# Side-chain swaps in a nanobody against HslJ

The target was heat shock protein HslJ from Pedobacter.

Target sequence: MKNLFFAFVIILGLSSCAKELDTATKNNSKWVLTEWPGRIMPTAAQATLNISEGNKIGGKAFCNTYGGNASFNGNSIQFSQLFSTKMFCNELAEAETKFTADLQSVNSGSVAGGKLSLMKDGQVLMVFSKAE

Starting nanobody, numbered sequentially along the chain: QVQLQESGGGLVQAGGSLRLSCAASERLSSLALVGWFRQAPGREREFLAQILLWFDETYYAESVKDRTTISRDNAKNTVYLEMNNLNADDTGIYFCAAEKMTPVSSTERYIYWGQGTQVTVSS

The two are predicted to dock like this:
């Protein structure tokens, strides 16, 4: 009986998250990275993710600007064909490299409470908060 | 090869404004981004502004964001830089640059620079 109850709750939660993710990807939205488990967050710069019509994405990777494409299928997410400017960024270069690498490794995501969580195999890599 | 041509430089009075143009040799839709930079004598090239052409998203250096605007005109294959309230520290050579798509994993840089246009701010 306990196991059946957990199953029903999980199913309902997944449906709700899928709706919010679909809404975020269709409404031209801007997000700012606020949590980056296992990484050191630079304090002098921000990383952002803008999601635009036609599944185009991009923003600041702390120093350089990046862009690319996304595909969304339910809660599955794939970022592809990522490109960036190549400015010399000294102390931000390592964080920039890790940020774009983490983006490329994402395979799922969810939106809850104004936060976008990007994940790889169920592990949260990055959490973004909605920007104005 | 992308060719860029800056124009609109020259002598400007302190407190005045500049409006620079960066004309590209191919459609802006074939570029990932266009940026503006400047170099004062004896200093390193400084980022001012850029536009990510895929999303029409703009970014500005903190030091100039309150008085600077970057924009584009696709029909003219041109990106513009406007900067207001100029002072002597704004004197320098202004460059536009464009990038084509470069994979984030690539070590190669495909940045195309204009020749630059001199801006001189007189007091």
């Amino acid at each position: 009986m306990k196991n059946l109850f957990f199953a029903f709750v999980i199913i309902l939660g997944l449906s709700s998250c899928a709706k919010e993710l679909d809404t975020a990807t269709k409404n031209n939205s801007k997000w700012v990275l606020t949590e980056w488990p296992g990484r050191i967050m630079p304090t002098a710069a921000q990383a952002t993710l803008n999601i635009s019509e036609g599944n185009k994405i991009g923003g600041k990777a702390f120093c350089n600007t990046y862009g690319g494409n996304a595909s969304f299928n339910g809660n599955s997410i794939q970022f592809s064909q990522l490109f960036s400017t190549k400015m010399f960024c000294n102390e931000l270069a390592e964080a920039e490299t890790k940020f774009t690498a983490d983006l490329q490794s994402v395979n799922s995501g969810s939106v809850a409470g104004g936060k976008l969580s990007l994940m790889k195999d169920g592990q949260v890599l990055m959490v973004f908060s909605k920007a104005e | 090869q992308v060719q860029l041509q800056e124009s609109g430089g020259g002598l400007v009075q302190a407190g005045g404004s500049l409006r620079l143009s960066c004309a590209a040799s191919e459609r802006l839709s074939s570029l990932a981004l266009v940026g503006w930079f400047r170099q004062a004598p004896g200093r390193e090239r400084e980022f001012l502004a850029q536009i990510l052409l895929w999303f029409d998203e703009t970014y500005y250096a903190e030091s100039v964001k309150d008085r600077t605007t970057i924009s584009r005109d696709n029909a003219k294959n041109t990106v513009y830089l406007e900067m207001n309230n100029l002072n002597a520290d704004d004197t320098g050579i202004y460059f536009c640059a464009a990038e084509k798509m470069t994979p984030v994993s690539s070590t190669e840089r495909y940045i195309y620079w204009g020749q630059g246009t001199q801006v001189t701010v007189s007091s």

All structures and binding effects here were computed, and they would need experiments to confirm them.

## Step 1: F55L

F55L, when placed in the starting nanobody, shifted predicted binding favorably. In the binder's CDR2, Phe55 had rested against the target's strand residues Lys56, Ile57, Gly58 and Gly67. Leucine kept the first three contacts and gave up Gly67, while the neighboring binder residue Trp54 gained a hydrogen bond to the backbone of target Gly68.

Glycines leave a strand's backbone exposed, and the smaller leucine may have let CDR2 settle against that surface more comfortably. This variant became the best design so far.

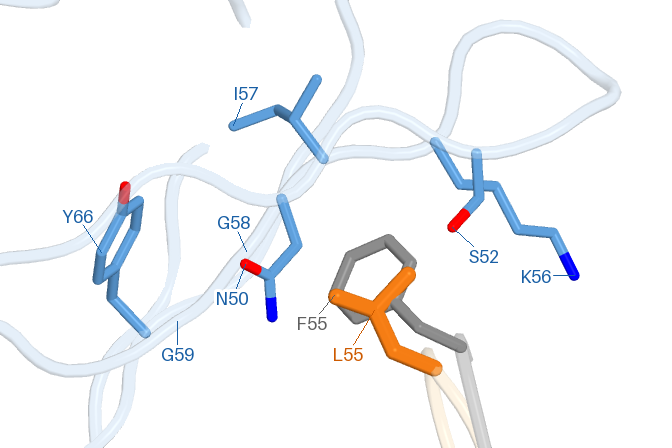
F55L is shown near target Lys56, Ile57 and Gly58, with the old side chain gray, the new one orange and target residues blue. The close-ups each come from a single predicted structure, whose polar contacts are dashed; the text follows the consensus of the predictions, so the two can differ.

## Step 2: Q50V+E99M+P103I+R109Q

Introduced into this binder, Q50V+E99M+P103I+R109Q was a large setback for predicted binding. Beforehand, CDR2's Gln50 had touched target Phe88. In CDR3, Glu99 had met target Thr85 and hydrogen-bonded to the Lys86 backbone, Pro103 had grazed Leu82 and Phe83, and Arg109 had leaned on Lys86.

The variant could not be placed reliably on the target, so no new contacts could be read. All four swaps faced the same target loop, and none could be blamed individually. They were discarded.

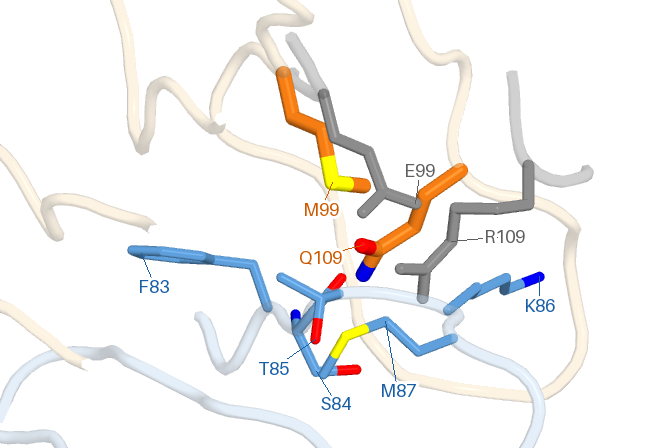
R109Q and E99M are shown beside the target loop from Phe83 to Met87.

## Step 3: M101W

According to the structural model, M101W decreased binding to the target. Met101 in CDR3 had lain against target Phe83, and tryptophan kept that contact while also reaching Tyr66. Elsewhere, binder Leu52 gained contact with target Thr65, but binder Ala32 lost Phe83.

The rigid indole ring may have been harder to accommodate than a flexible chain. Touching more of the target did not make a better design, and Met101 stayed.

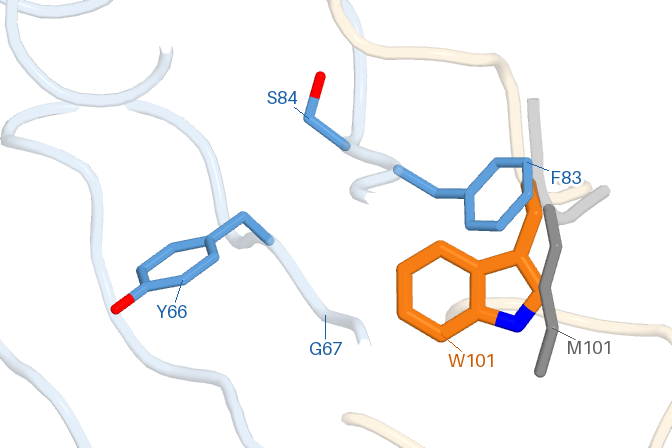
M101W is shown near target Tyr66 and Phe83.

## Step 4: L33Y

Introducing L33Y lowered predicted binding to the target. Leu33 in CDR1 had touched both Thr85 and Met87 in the target loop, whereas tyrosine retained only Thr85. A compact, branched side chain probably fitted this spot better than a long, flat ring ending in a hydroxyl. Leucine was kept.

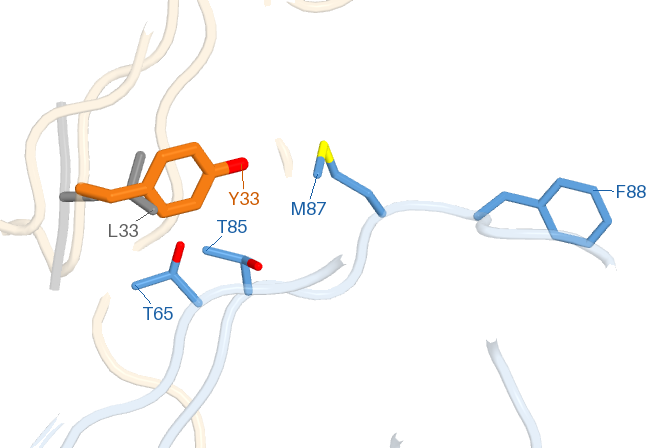
L33Y is shown near target Thr85 and Met87.

## Step 5: E99R

The E99R variant showed much poorer predicted binding. Glu99 in CDR3 had sat against target Thr85 and hydrogen-bonded to the backbone of Lys86. With arginine, the model found no dependable arrangement of the complex.

The swap put a long, positively charged side chain near the target's Lys86, so repulsion or crowding was plausible, although neither could be checked structurally. It was not carried forward.

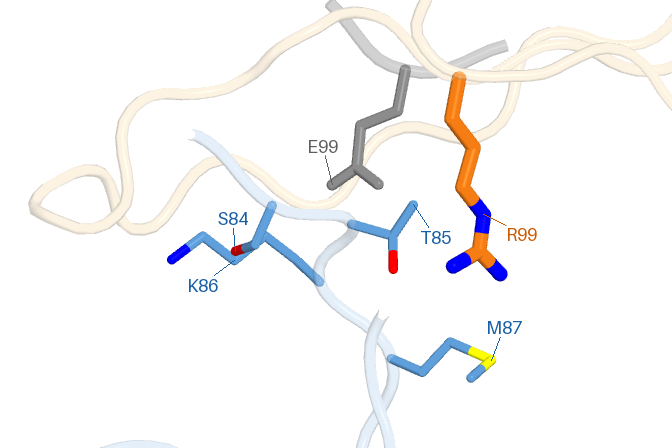
E99R is shown beside target Ser84, Thr85, Lys86 and Met87.

## Step 6: L52I

Placed in the best design so far, L52I shifted predicted binding unfavorably. Leu52 in CDR2 had only brushed the target's Thr65, Tyr66 and Phe83. Isoleucine made firmer contact with Thr65 alone.

These two side chains are the same size, but isoleucine branches closer to the backbone, which may have placed its bulk less usefully for this patch. The contacts did not settle the cause, and the swap was dropped.

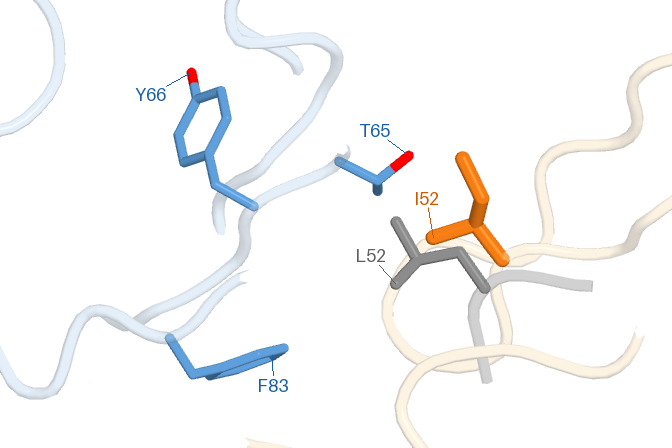
L52I is shown near target Thr65, Tyr66 and Phe83.

## Step 7: Q50R

In this binder, Q50R was a roughly neutral change for predicted binding. Gln50 in CDR2 had touched target Phe88, while arginine found no lasting partner. Binder Leu52 gained contact with target Thr65, and binder Thr102 gained hydrogen bonds to target Lys86.

Against this, the binder's Ala32 lost target Phe83, its Leu55 lost Lys56, and its Glu57 lost a salt bridge to Lys30. The gains and losses may have cancelled out. Gln50 remained.

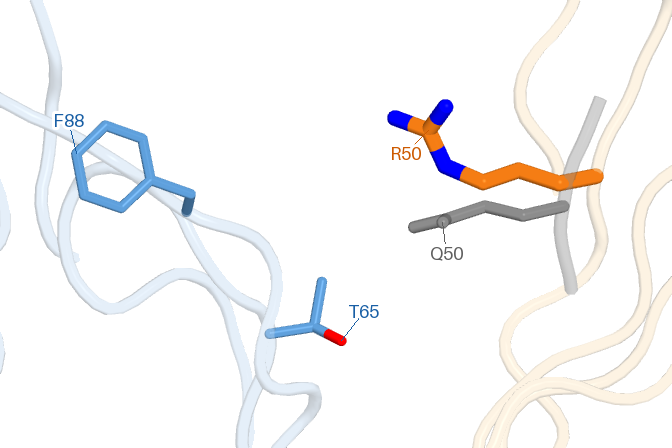
Q50R is shown with target Thr65 and Phe88.

## Step 8: L52F

According to the model, L52F greatly increased binding to the target. Where CDR2's leucine had merely skimmed the surface, phenylalanine sat firmly against target Thr65 and Tyr66. Binder Thr102 also gained hydrogen bonds to target Lys86, although binder Ala32 lost Phe83 and binder Tyr59 lost Lys60.

Taken with the isoleucine result, this suggested that position 52 needed more reach and a broader hydrophobic face, both of which an aromatic ring supplies. The variant became the best design so far.

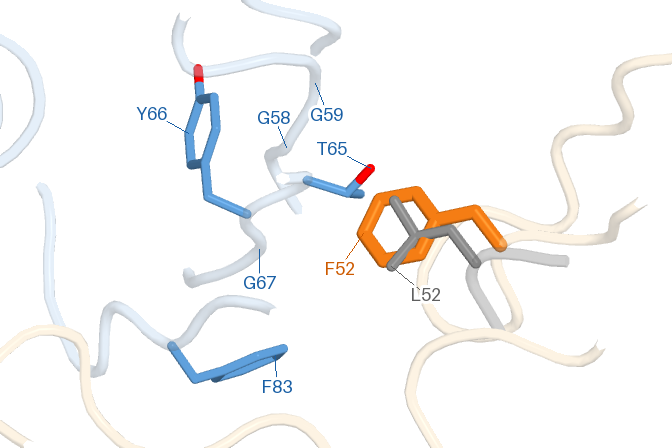
L52F is shown near target Thr65, Tyr66, Gly67 and Phe83.

## Step 9: E57T+V104L+S106G+R109S

Introducing E57T+V104L+S106G+R109S lowered modelled binding. In CDR2, threonine lost the hydrogen bond that Glu57 had made to target Asn50. In CDR3, Leu104 kept valine's contacts with target Leu82, Phe83 and Thr100, but exchanged a backbone hydrogen bond to Leu82 for one to Lys86.

Gly106 also bonded to target Lys86 through its backbone, where serine had hardly made contact, and Ser109 kept arginine's contact with Lys86 but not Met87. Binder Thr102 and Pro103 lost their hydrogen bonds to Lys86. Losing the Asn50 bond or rearranging CDR3 could have been costly, but the effects could not be separated. The set was discarded.

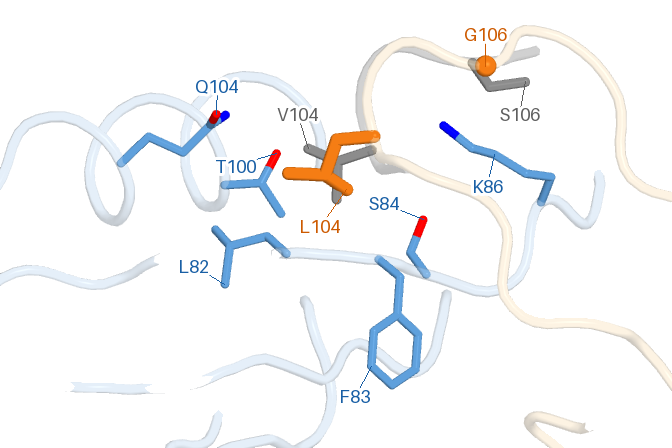
V104L and S106G are shown near target Leu82, Phe83, Lys86 and Thr100.

## Step 10: E57D+E99Y+M101K+T107P

The E57D+E99Y+M101K+T107P variant showed better predicted binding. In CDR2, the shorter Asp57 preserved the hydrogen bond to target Asn50. In CDR3, Tyr99 kept glutamate's contact with target Thr85 without its bond to the Lys86 backbone, and Lys101 took over methionine's place against Phe83. Position 107 had no persistent target contact before or after.

Binder Ala32 regained target Phe83, and hydrogen bonding to target Lys86 moved from binder Thr102 and Pro103 to Val104. Tyrosine offered a broad surface and proline may have stiffened CDR3, but this step alone could not assign credit. All four swaps entered the best design so far.

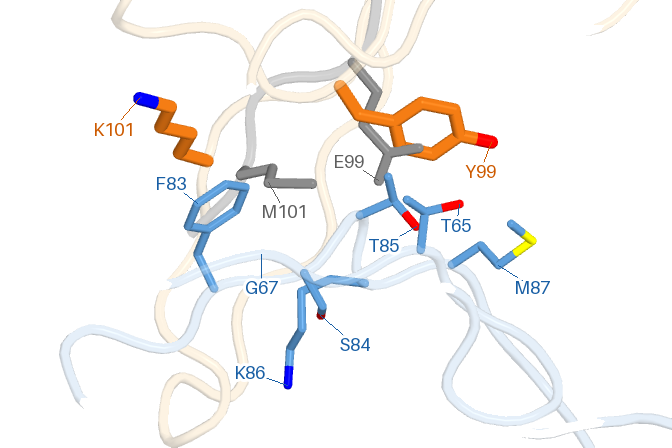
E99Y and M101K are shown near target Phe83, Thr85, Lys86 and Met87.

## Step 11: K100R+T102L+R109E

Added to the best design so far, K100R+T102L+R109E shifted computed binding favorably. All three swaps were in CDR3. Arg100, like the lysine before it, made only glancing contact around target Ser84. Leu102 retained threonine's backbone hydrogen bond with target Ser84 and its contact with Lys86.

Glu109 replaced arginine's contacts with target Lys86 and Phe88 with a backbone-to-backbone hydrogen bond to Lys86. Binder Glu108 picked up Phe88 and binder Leu33 gained Thr65, while Ala32 lost target Phe83 and Val104 lost its bond to Leu82. Less positive charge near the target's lysine may have helped, though no salt bridge appeared and no swap was tested alone. The trio was carried forward.

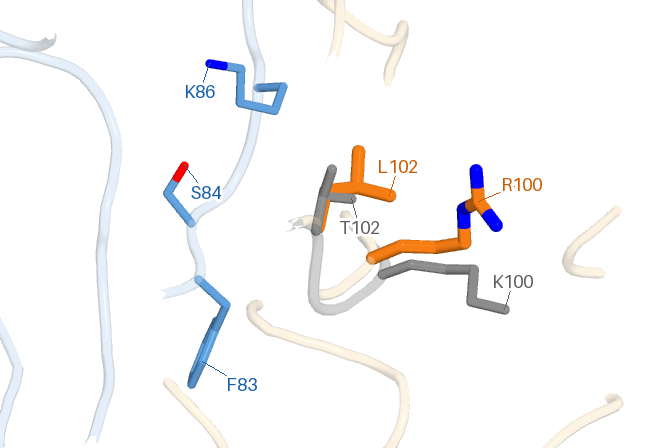
T102L and K100R are shown near target Phe83, Ser84 and Lys86.

## Step 12: Y99E

Introduced into this binder, Y99E was a setback for predicted binding. Tyr99 in CDR3 had spanned target Thr85 and Met87, whereas the restored glutamate reached only Thr85. Binder Trp54 also lost contact with target Gly67.

This reversal isolated one swap from step 10 and showed that tyrosine contributed in the current design, probably by covering the nonpolar side chain of Met87. Tyr99 stayed.

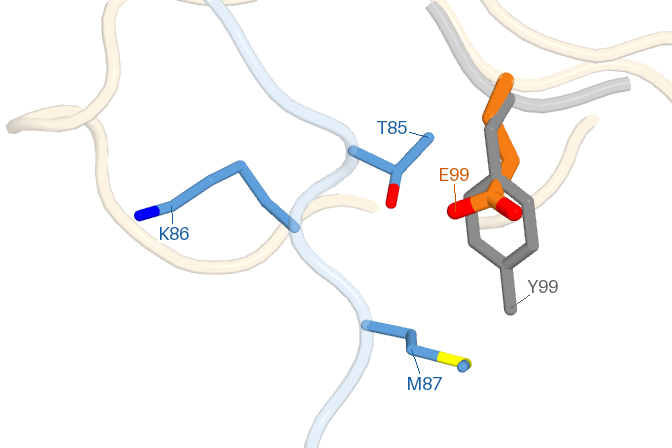
Y99E is shown beside target Thr85, Lys86 and Met87.

## Step 13: L33I+F52L+L102T

According to the structural model, L33I+F52L+L102T sharply decreased binding. Ile33 in CDR1 kept leucine's contacts with target Thr65 and Thr85, and Thr102 in CDR3 kept those with Ser84 and Lys86. In CDR2, Leu52 still touched target Thr65 and Phe83 but traded Tyr66 for Gly58.

Despite new contacts from binder Ala32, Gln50 and Tyr59, the binder's Trp54 and Glu109 lost hydrogen bonds to the target backbone, and its Glu108 lost Phe88. Step 8 made removal of the ring at position 52 a likely contributor, though the other swaps could have mattered too. None was kept.

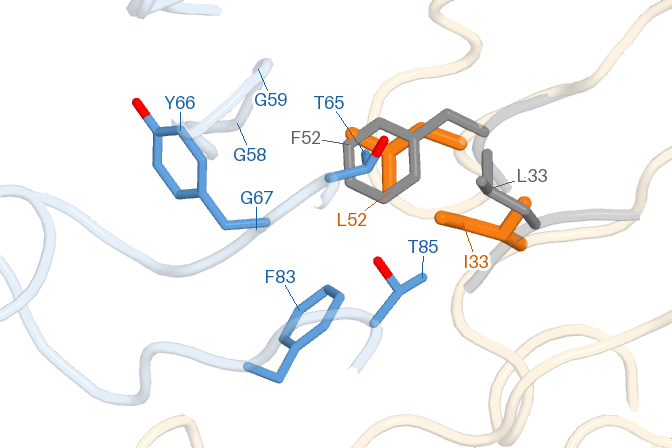
F52L and L33I are shown near target Gly58, Thr65, Tyr66, Phe83 and Thr85.

## Step 14: P103G+P107T+E109D

Introducing P103G+P107T+E109D lowered expected binding. In CDR3, positions 103 and 107 stayed in only light contact with the target loop, and Asp109 preserved glutamate's backbone hydrogen bond with target Lys86.

The contacts therefore did not explain the decline. Proline restricts backbone motion, so removing two may have left CDR3 less ready to adopt its bound shape. The set was dropped.

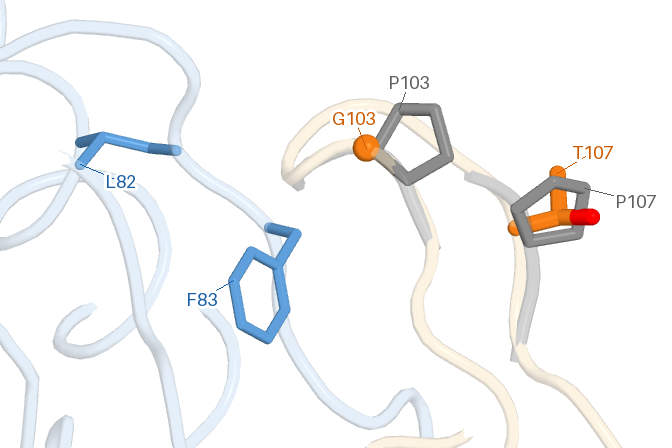
P103G and P107T are shown with target Leu82 and Phe83.

## Step 15: L55F+Y99F+S106Q

The L55F+Y99F+S106Q variant showed far poorer predicted binding. In CDR2, Phe55 added target Asn50 and Ser52 to leucine's contacts, while binder Asp57 lost its hydrogen bond to Asn50. In CDR3, Phe99 added target Lys86 to tyrosine's contacts, and Gln106 kept serine's backbone bond to Lys86.

Binder Ala32, Val104 and Glu109 gained contacts with the target loop, but Leu33 lost target Thr65 and Trp54 lost Gly67. The ring at position 55 may have crowded its neighbors, consistent with step 1, though the missing tyrosine hydroxyl or the larger residue at 106 could also have contributed. All three swaps were discarded.

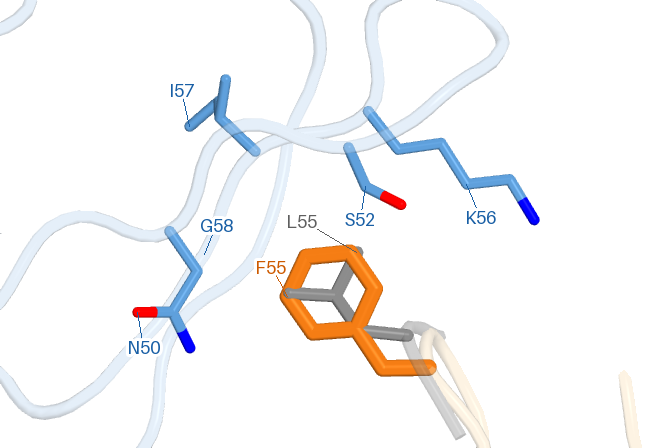
L55F is shown near target Asn50, Ser52, Lys56, Ile57 and Gly58.

## Step 16: K101M

K101M, when placed in the best design so far, shifted modelled binding unfavorably. Both side chains lay against target Phe83 from CDR3, and binder Ser106 even gained contact with target Lys86, so the contacts offered no clear cause.

Lysine can lay its carbon chain along an aromatic ring while its charged tip faces water or the ring itself, which may have suited this site better than methionine or tryptophan. This reversal supported another swap from step 10, and Lys101 stayed.

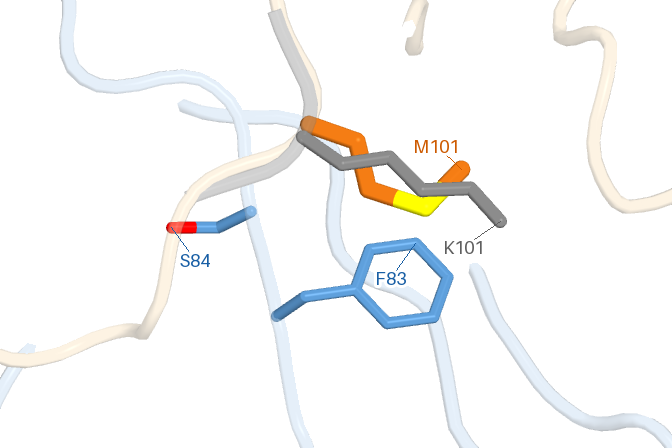
K101M is shown near target Phe83 and Ser84.

## Step 17: Y110V

Introduced into this binder, Y110V was an essentially neutral change for predicted binding. Tyr110 in CDR3 had touched target Phe88, and the smaller valine made no sustained contact. That interaction apparently added little, perhaps because binder Glu108 also covered Phe88. With no clear gain, tyrosine was retained.

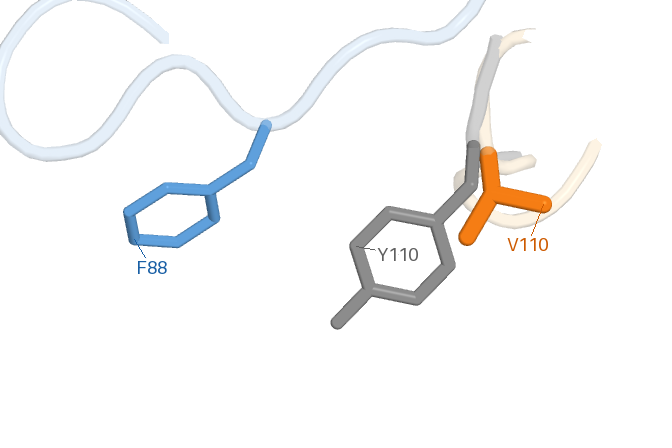
Y110V is shown near target Phe88.

## The final design

The best design overall came from step 11 and carried L52F+F55L+E57D+E99Y+K100R+M101K+T102L+T107P+R109E. Its predicted binding was far better than that of the starting nanobody, and its interface was modelled with confidence.

Final sequence: QVQLQESGGGLVQAGGSLRLSCAASERLSSLALVGWFRQAPGREREFLAQIFLWLDDTYYAESVKDRTTISRDNAKNTVYLEMNNLNADDTGIYFCAAYRKLPVSSPEEYIYWGQGTQVTVSS

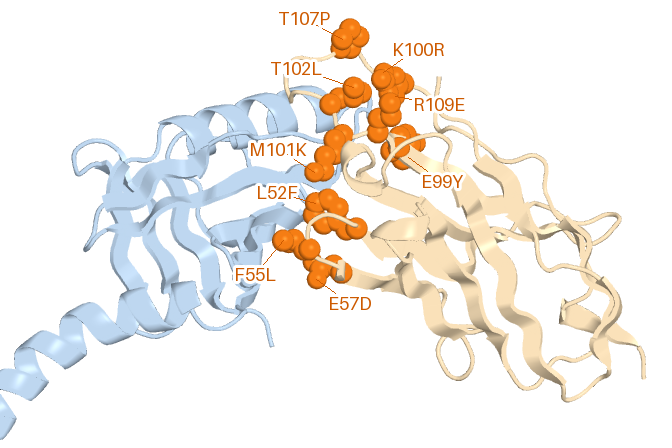
The final complex is shown with the target pale blue, the binder pale orange and the side chains that differ from the start as orange spheres.

## What HslJ wants from a binder

On the target's strands, the predictions favored a shape-matched, largely hydrophobic CDR2. Binder position 52 did best with an aromatic ring over target Thr65, Tyr66 and Phe83, and position 55 with leucine against Lys56 to Gly58. Binder Trp54, never varied, bonded to the strand backbone, and an acidic residue at 57 hydrogen-bonded to target Asn50.

Along the target loop from Leu82 to Phe88, the predictions favored leucine at binder position 33 against Thr85, tyrosine at 99 over Thr85 and Met87, and lysine at 101 beside Phe83. Binder residues 102, 104, 106 and 109 supplied backbone hydrogen bonds to target Ser84 and Lys86. The prolines at 103 and 107 and glutamate at 109 seemed worth keeping, though that evidence came only from combined swaps.

The predictions argued against arginine at binder position 99, tyrosine at 33, tryptophan at 101, phenylalanine at 55, and leucine or isoleucine at 52. Positions 50 and 110 each tolerated the one single swap tried. Added bulk was favored where the old side chain fell short of the target, as at 52, but extra contacts alone did not ensure better predicted binding.